A single glutamine stands out on this target. It lies in a strand among mostly nonpolar neighbours, and more residues of the starting binder touch it than touch any other residue of the target. The target is a proteinase inhibitor I42 chagasin domain-containing protein from Betaproteobacteria; chagasin-family proteins are known as inhibitors of cysteine proteases. The binder is a nanobody, numbered here sequentially along the chain rather than by an antibody scheme.

Target sequence: MSPSRALAVALTALAVAACSSNPAADPWNRAPIVRNTDASIEGRSETVKRGDTLAVHLESNPSTGYRWELTRLAGAAVAQIGIPDYQPETAAGVPRIGAPGHTTFRFRAMQPGTSSIELALRRPWETGVAPAKTVRFEISVP

Starting binder sequence: QVQLVESGGGLVQPGRSLRLSCAASGYTIRYMAMAWYRQAPGKQRELVASIFNDGSTDYADSVKGRFTISRDNGKNTVYLQMNSLKPEDTAVYYCNVHTEDYWGQGTQVTVSS

The glutamine is the target's Q80. In the starting model, the binder's CDR1 gathered around it: Y27 hydrogen-bonded to it and packed against it, I83 and P84; M32 lay against it and G82; and Y31 and A33 each paired with it backbone to backbone. Y31 also covered L70, R72 and L73. From CDR2, F52 met W28 and M110, N53 reached V78 and A79, and D54 reached A76 and Q111. CDR3 placed V97, H98 and T99 along I81 and G82.

Both the structures and the binding effects described here were computed, not measured, and whether any of these designs really binds is unknown. Each trial made one mutation in the parent, the best design so far, and a mutant became the new parent only if its predicted binding was stronger.

## Trial 1: M32E

This mutation put glutamate in place of the binder's M32, in CDR1. What M32E produced, where the target was concerned, was much weaker predicted binding, so the parent stayed. M32 had rested against the target's Q80 and G82. The model could not place E32 reliably, so its new contacts are unknown. A likely reason is charge: glutamate brings a negative charge to a spot where a nonpolar side chain had been packing.

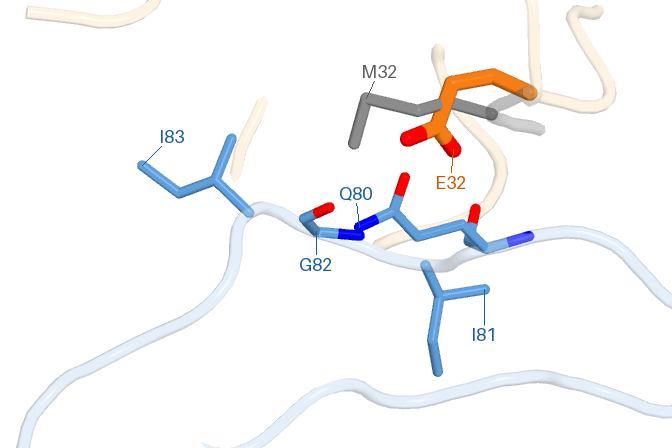
Close-up of M32E, with the old side chain in gray, the new one in orange and the target's Q80, I81, G82 and I83 in blue. In every panel, a dashed line is a polar contact in that particular model; the text counts only contacts that most of the models share.

## Trial 2: D54Y

Here tyrosine replaced D54, in the binder's CDR2. The predicted outcome of D54Y was a complex with the target that was strongly destabilized, and the parent was kept. D54 had packed against the target's A76 and hydrogen-bonded to Q111. No trustworthy position emerged for Y54. Tyrosine is much larger than aspartate and uncharged, so it may not have been able to take over the same small set of contacts.

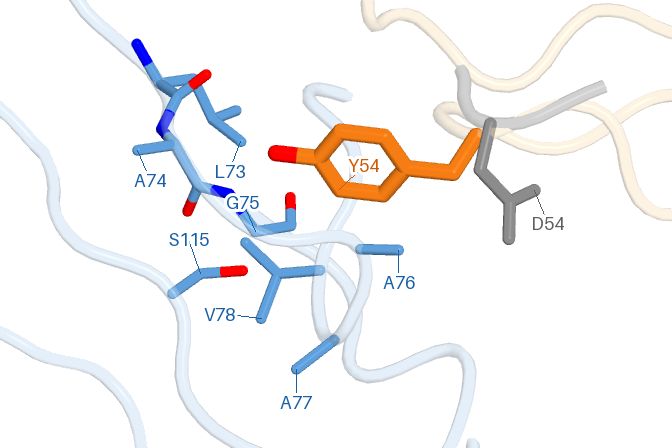
Close-up of D54Y, the variant laid onto the earlier design's pose, with the target's L73, A74, G75, A76, A77, V78 and S115.

## Trial 3: A33T

A33, also in CDR1, became threonine. Given A33T, the model expected binding that was greatly diminished, and the parent did not change. A33 had met the target through its backbone, which hydrogen-bonded to the backbone of Q80. The prediction for T33 was too uncertain to show whether that bond survived. Threonine is bulkier than alanine, and the extra size may have been poorly tolerated so close to the target's strand.

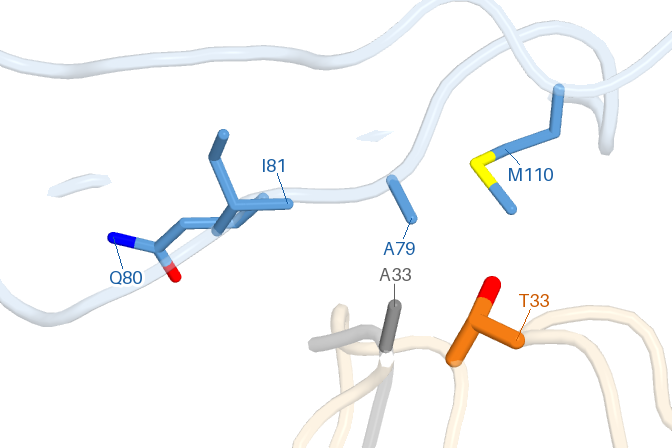
Close-up of A33T, with the target's A79, Q80, I81 and M110.

## Trial 4: Y31D

In this trial aspartate took the place of Y31, in CDR1. What Y31D produced against the target was, by prediction, much weaker binding, and the parent carried on unchanged. Y31 had spread over the target's L70, R72 and L73 while its backbone bonded to that of Q80. Where D31 would go was left unresolved. Aspartate is small and has no aromatic ring, so it probably could not cover the same surface.

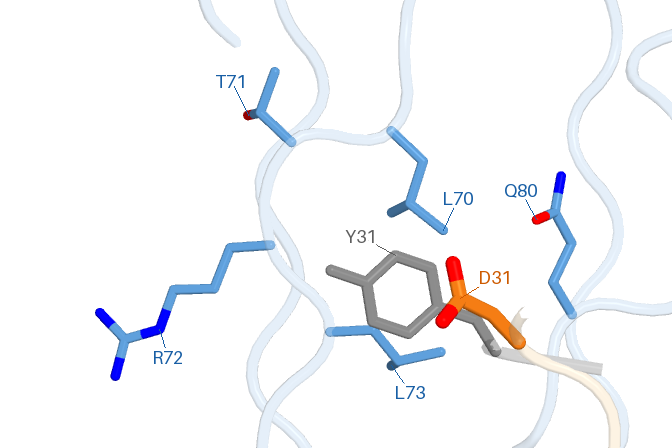
Close-up of Y31D, with the target's L70, T71, R72, L73 and Q80.

## Trial 5: Y27I

Y27, at the start of CDR1, was changed to isoleucine. The predicted outcome of Y27I was a destabilized complex with the target, plainly so though not among the largest losses, and the parent remained. Y27 had combined a hydrogen bond to the target's Q80 with packing on Q80, I83 and P84. The model gave no dependable placement for I27. Isoleucine's side chain cannot form hydrogen bonds, so the bond to Q80 was presumably lost.

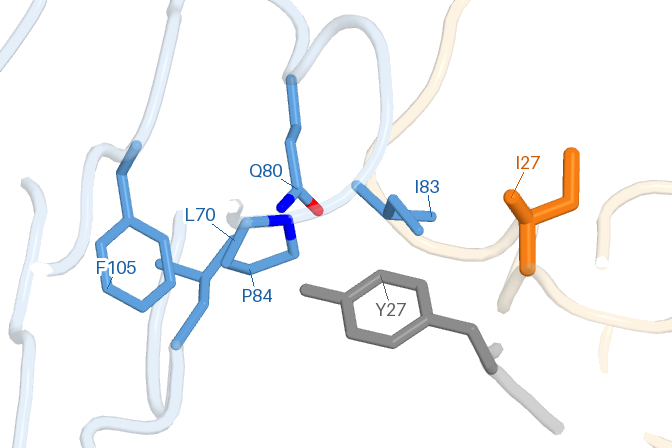
Close-up of Y27I, with the target's L70, Q80, I83, P84 and F105.

## Trial 6: V97K

Next, lysine replaced V97, in CDR3. Given V97K, the model expected sharply diminished binding, and the same parent went forward. V97 had packed against the target's G82 and joined it through a hydrogen bond between backbones. K97 could not be positioned with confidence. Lysine is longer and positively charged, and that charge may have been a poor substitute for valine's compact, nonpolar side chain.

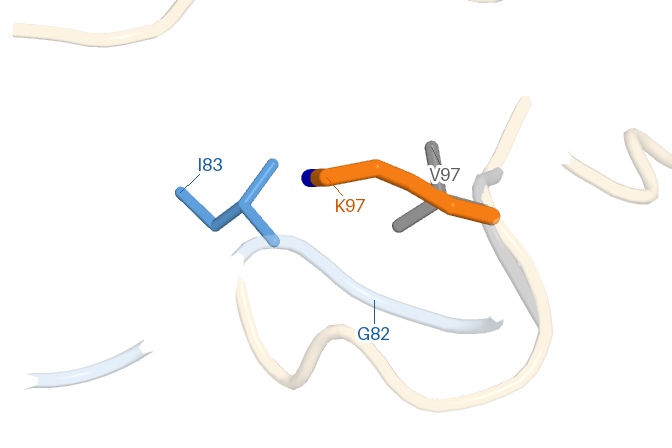
Close-up of V97K, the variant laid onto the earlier design's pose, with the target's G82 and I83.

## Trial 7: M32W

The mutation returned to M32, this time installing tryptophan. What M32W produced, where the target was concerned, was again much weaker predicted binding, so the parent held. The contacts at stake were those of M32 with the target's Q80 and G82, and W32 received no reliable placement. Tryptophan is nonpolar enough to pack, so charge cannot be the problem here; its much greater size may be.

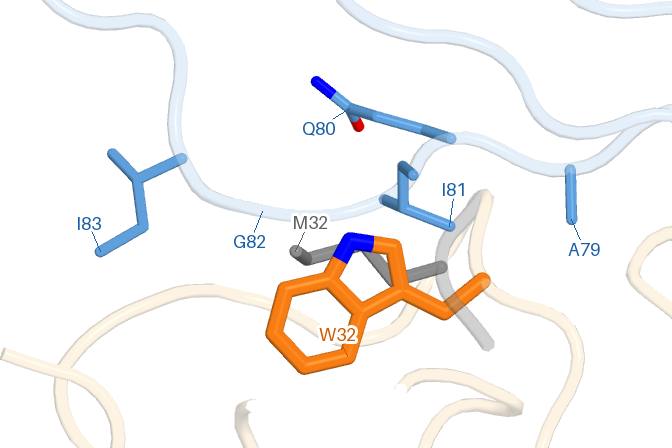
Close-up of M32W, with the target's A79, Q80, I81, G82 and I83.

## Trial 8: N53D

Aspartate replaced N53, in CDR2. The predicted outcome of N53D was a heavily destabilized complex with the target, and the parent was retained. The side chain of N53 had hydrogen-bonded to the backbone of the target's V78 and packed against A79. D53 was not modelled clearly enough to read its contacts. The two side chains are nearly the same size, so the added negative charge is the likelier cause.

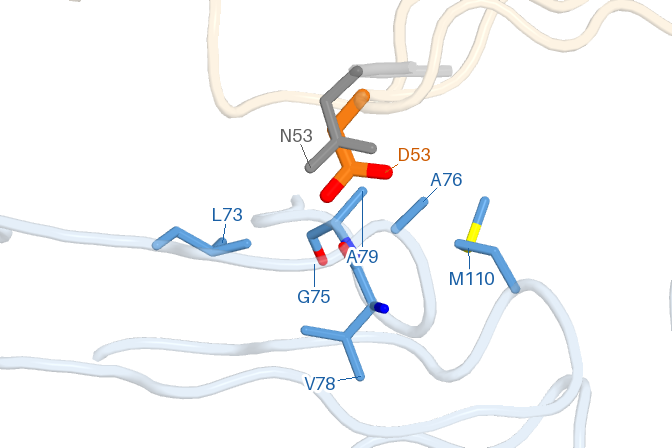
Close-up of N53D, the variant laid onto the earlier design's pose, with the target's L73, G75, A76, V78, A79 and M110.

## Trial 9: Y27L

Leucine now took the place of Y27. Given Y27L, the model expected binding that was greatly diminished, a larger drop than for Y27I, and the parent stayed. Again the residue replaced was the one bonded to the target's Q80 and packed against Q80, I83 and P84, and again the new side chain had no settled position. Leucine, like isoleucine, lacks a polar group for Q80. Why it fared worse than isoleucine cannot be read from the contacts.

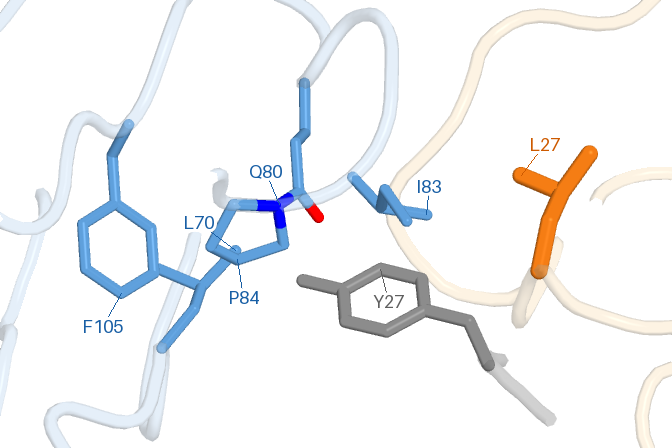
Close-up of Y27L, with the target's L70, Q80, I83, P84 and F105.

## Trial 10: D58N

D58, near the end of CDR2, became asparagine. What D58N produced against the target was stronger predicted binding, and this mutant became the parent. The residue sat at the edge of the interface: D58 made only marginal contact with the target's W28, and N58 did the same. The contacts therefore do not explain the gain. The mutation did remove a negative charge, which may have helped.

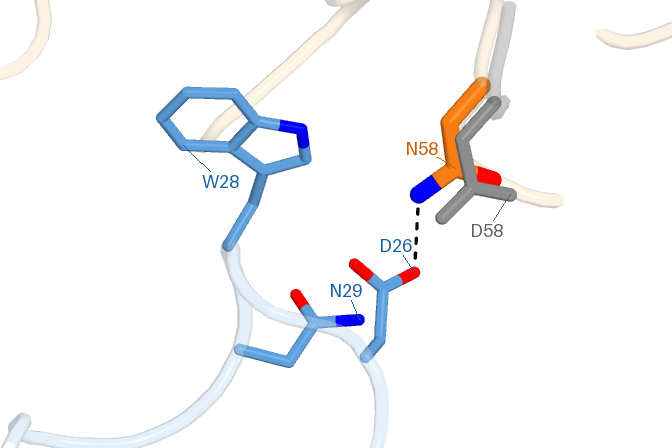
Close-up of D58N, with the target's D26, W28 and N29.

## Trial 11: D54W

With D58N in place, D54 was changed to tryptophan. The predicted outcome of D54W was a greatly stabilized complex with the target, and it became the parent. D54 had packed only against the target's A76; W54 covered A76, A77, V78, M110 and Q111. The binder also shifted. The side chain of E100 gained a hydrogen bond to the backbone of G82, while M32 lost its packing on G82 and I83, and A33 its backbone bond to Q80. Tryptophan's broad aromatic surface probably outweighed those losses.

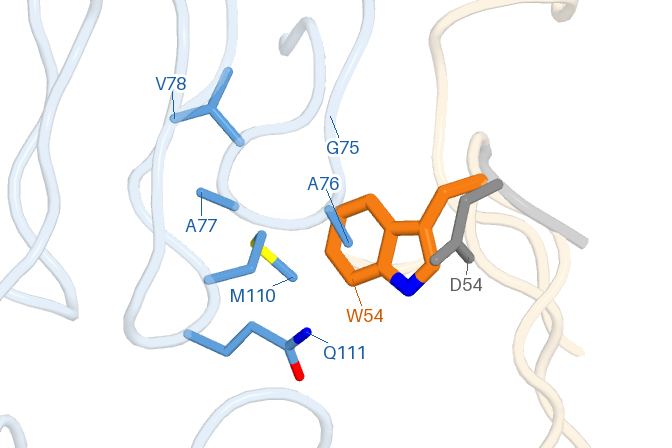
Close-up of D54W, the old binder laid onto the new pose, with the target's G75, A76, A77, V78, M110 and Q111.

## Trial 12: T99G

Glycine replaced T99, in CDR3. Given T99G, the model expected improved binding, and the mutant became the parent. In the shifted pose T99 had packed against the target's R108, whereas G99 scarcely reached it, and the binder moved again. A gain alongside a lost contact is not explained by the contacts; glycine's small size may have eased the fit.

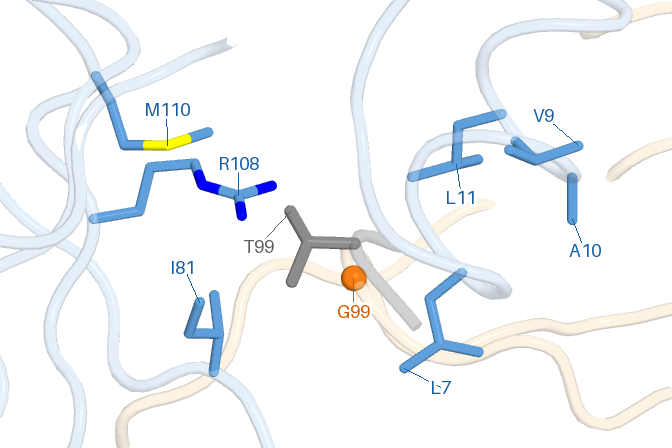
Close-up of T99G, with the target's L7, V9, A10, L11, I81, R108 and M110.

## Trial 13: H98F

Phenylalanine took the place of H98, next door in CDR3. What H98F produced, where the target was concerned, was essentially unaltered predicted binding, so the parent stayed. H98 had packed against the target's M110, and F98 did likewise, despite some movement of the binder. Both side chains are aromatic, which may be why one could stand in for the other.

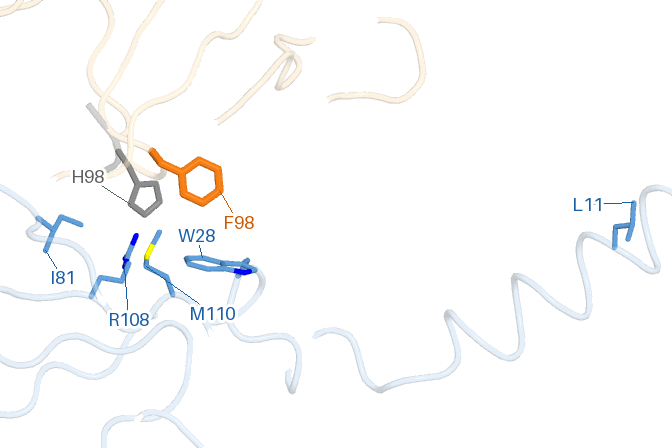
Close-up of H98F, with the target's L11, W28, I81, R108 and M110.

## Trial 14: Y31M

Methionine replaced Y31. The predicted outcome of Y31M was a strongly destabilized complex with the target, and the parent was kept. By now the side chain of Y31 also hydrogen-bonded to the backbone of T71. M31 still packed against L70, R72 and L73, added T71, and kept the backbone bond to Q80, while M32 gained contact with I83. What disappeared was the side-chain bond to T71, which methionine, lacking a hydroxyl group, could not replace; that loss may account for the drop.

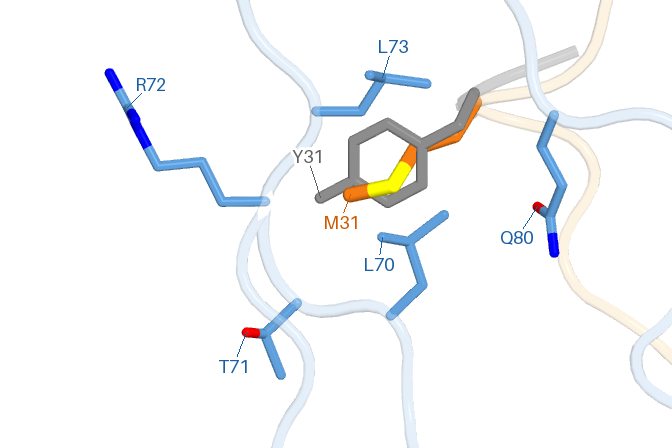
Close-up of Y31M, with the target's L70, T71, R72, L73 and Q80.

## Trial 15: M32Y

This time M32 became tyrosine. Given M32Y, the model expected much diminished binding, and the parent did not change. M32 had been packing only against the target's Q80. Y32 appeared to do more: it packed on Q80, I81 and G82 and hydrogen-bonded to Q80 and to the backbone of G82. Yet the binder shifted, and Y27 lost its packing on Q80. The added contacts do not explain the poor result, though tyrosine's bulk may have disturbed its surroundings.

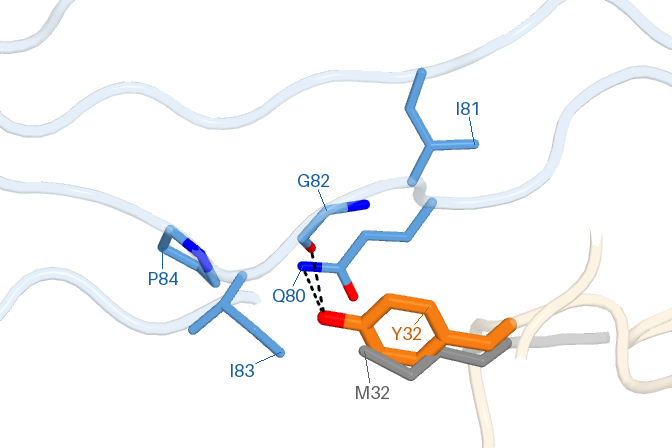
Close-up of M32Y, with the target's Q80, I81, G82, I83 and P84.

## Trial 16: W54G

Glycine replaced W54. What W54G produced against the target was much weaker predicted binding, and the parent stood. W54 had covered A76, A77, V78, M110 and Q111; G54 merely grazed A76. The binder shifted, and H98 lost its contact with M110. Glycine has no side chain with which to cover this surface, which probably explains much of the loss.

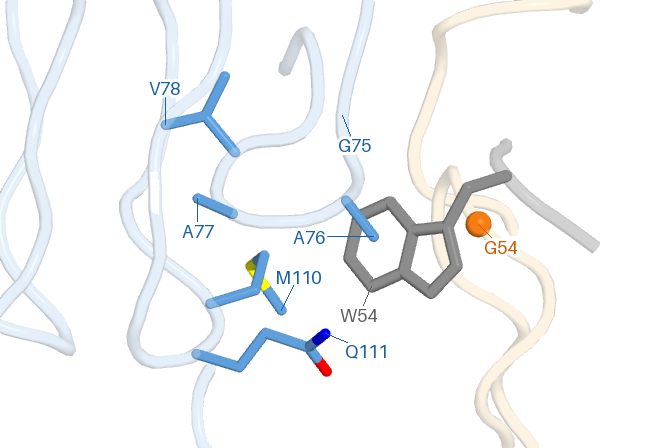
Close-up of W54G, with the target's G75, A76, A77, V78, M110 and Q111.

## The best design

The overall best was the parent left by trial 12, carrying D54W/D58N/T99G. Its binding was predicted to be far stronger than that of the starting design.

Final binder sequence: QVQLVESGGGLVQPGRSLRLSCAASGYTIRYMAMAWYRQAPGKQRELVASIFNWGSTNYADSVKGRFTISRDNGKNTVYLQMNSLKPEDTAVYYCNVHGEDYWGQGTQVTVSS

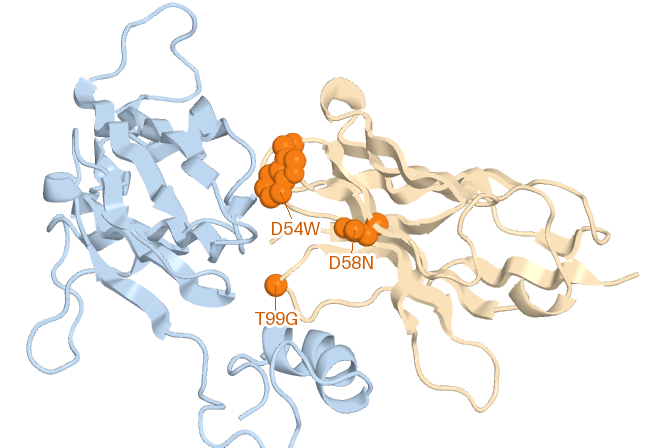
The whole final complex, with the target in pale blue, the binder in pale orange and the side chains that differ from the start as orange spheres.

## What this target wants from a binder

The predictions favor a tryptophan at position 54, lying across the target's A76, A77, V78, M110 and Q111. Aspartate there covered less and glycine almost nothing. Being aromatic is not enough, since tyrosine did badly, although it was tried before D58N was in place.

In CDR1, they favor tyrosines at 27 and 31. Y27 both bonds to and packs on Q80, and neither isoleucine nor leucine replaced it. Y31 pairs broad packing with a bond to the backbone of T71; methionine kept the packing and still failed. Position 32 favors methionine: a charged glutamate and the larger tryptophan and tyrosine all fared poorly. Alanine was preferred to threonine at 33, though only in the starting pose.

Elsewhere, N53 suits the backbone of V78, and a negative charge there is best avoided. At 97, valine was favored over lysine, again only in the starting pose. Position 98 accepts histidine or phenylalanine against M110. Glycine at 99 and asparagine at 58 were favored for reasons the contacts leave open. F52 and E100 also touch the target in the final model, but neither was varied, so their importance remains untested.

The broader lesson is that more contacts did not always mean stronger predicted binding: M32Y gained several and lost ground, while T99G gave one up and improved.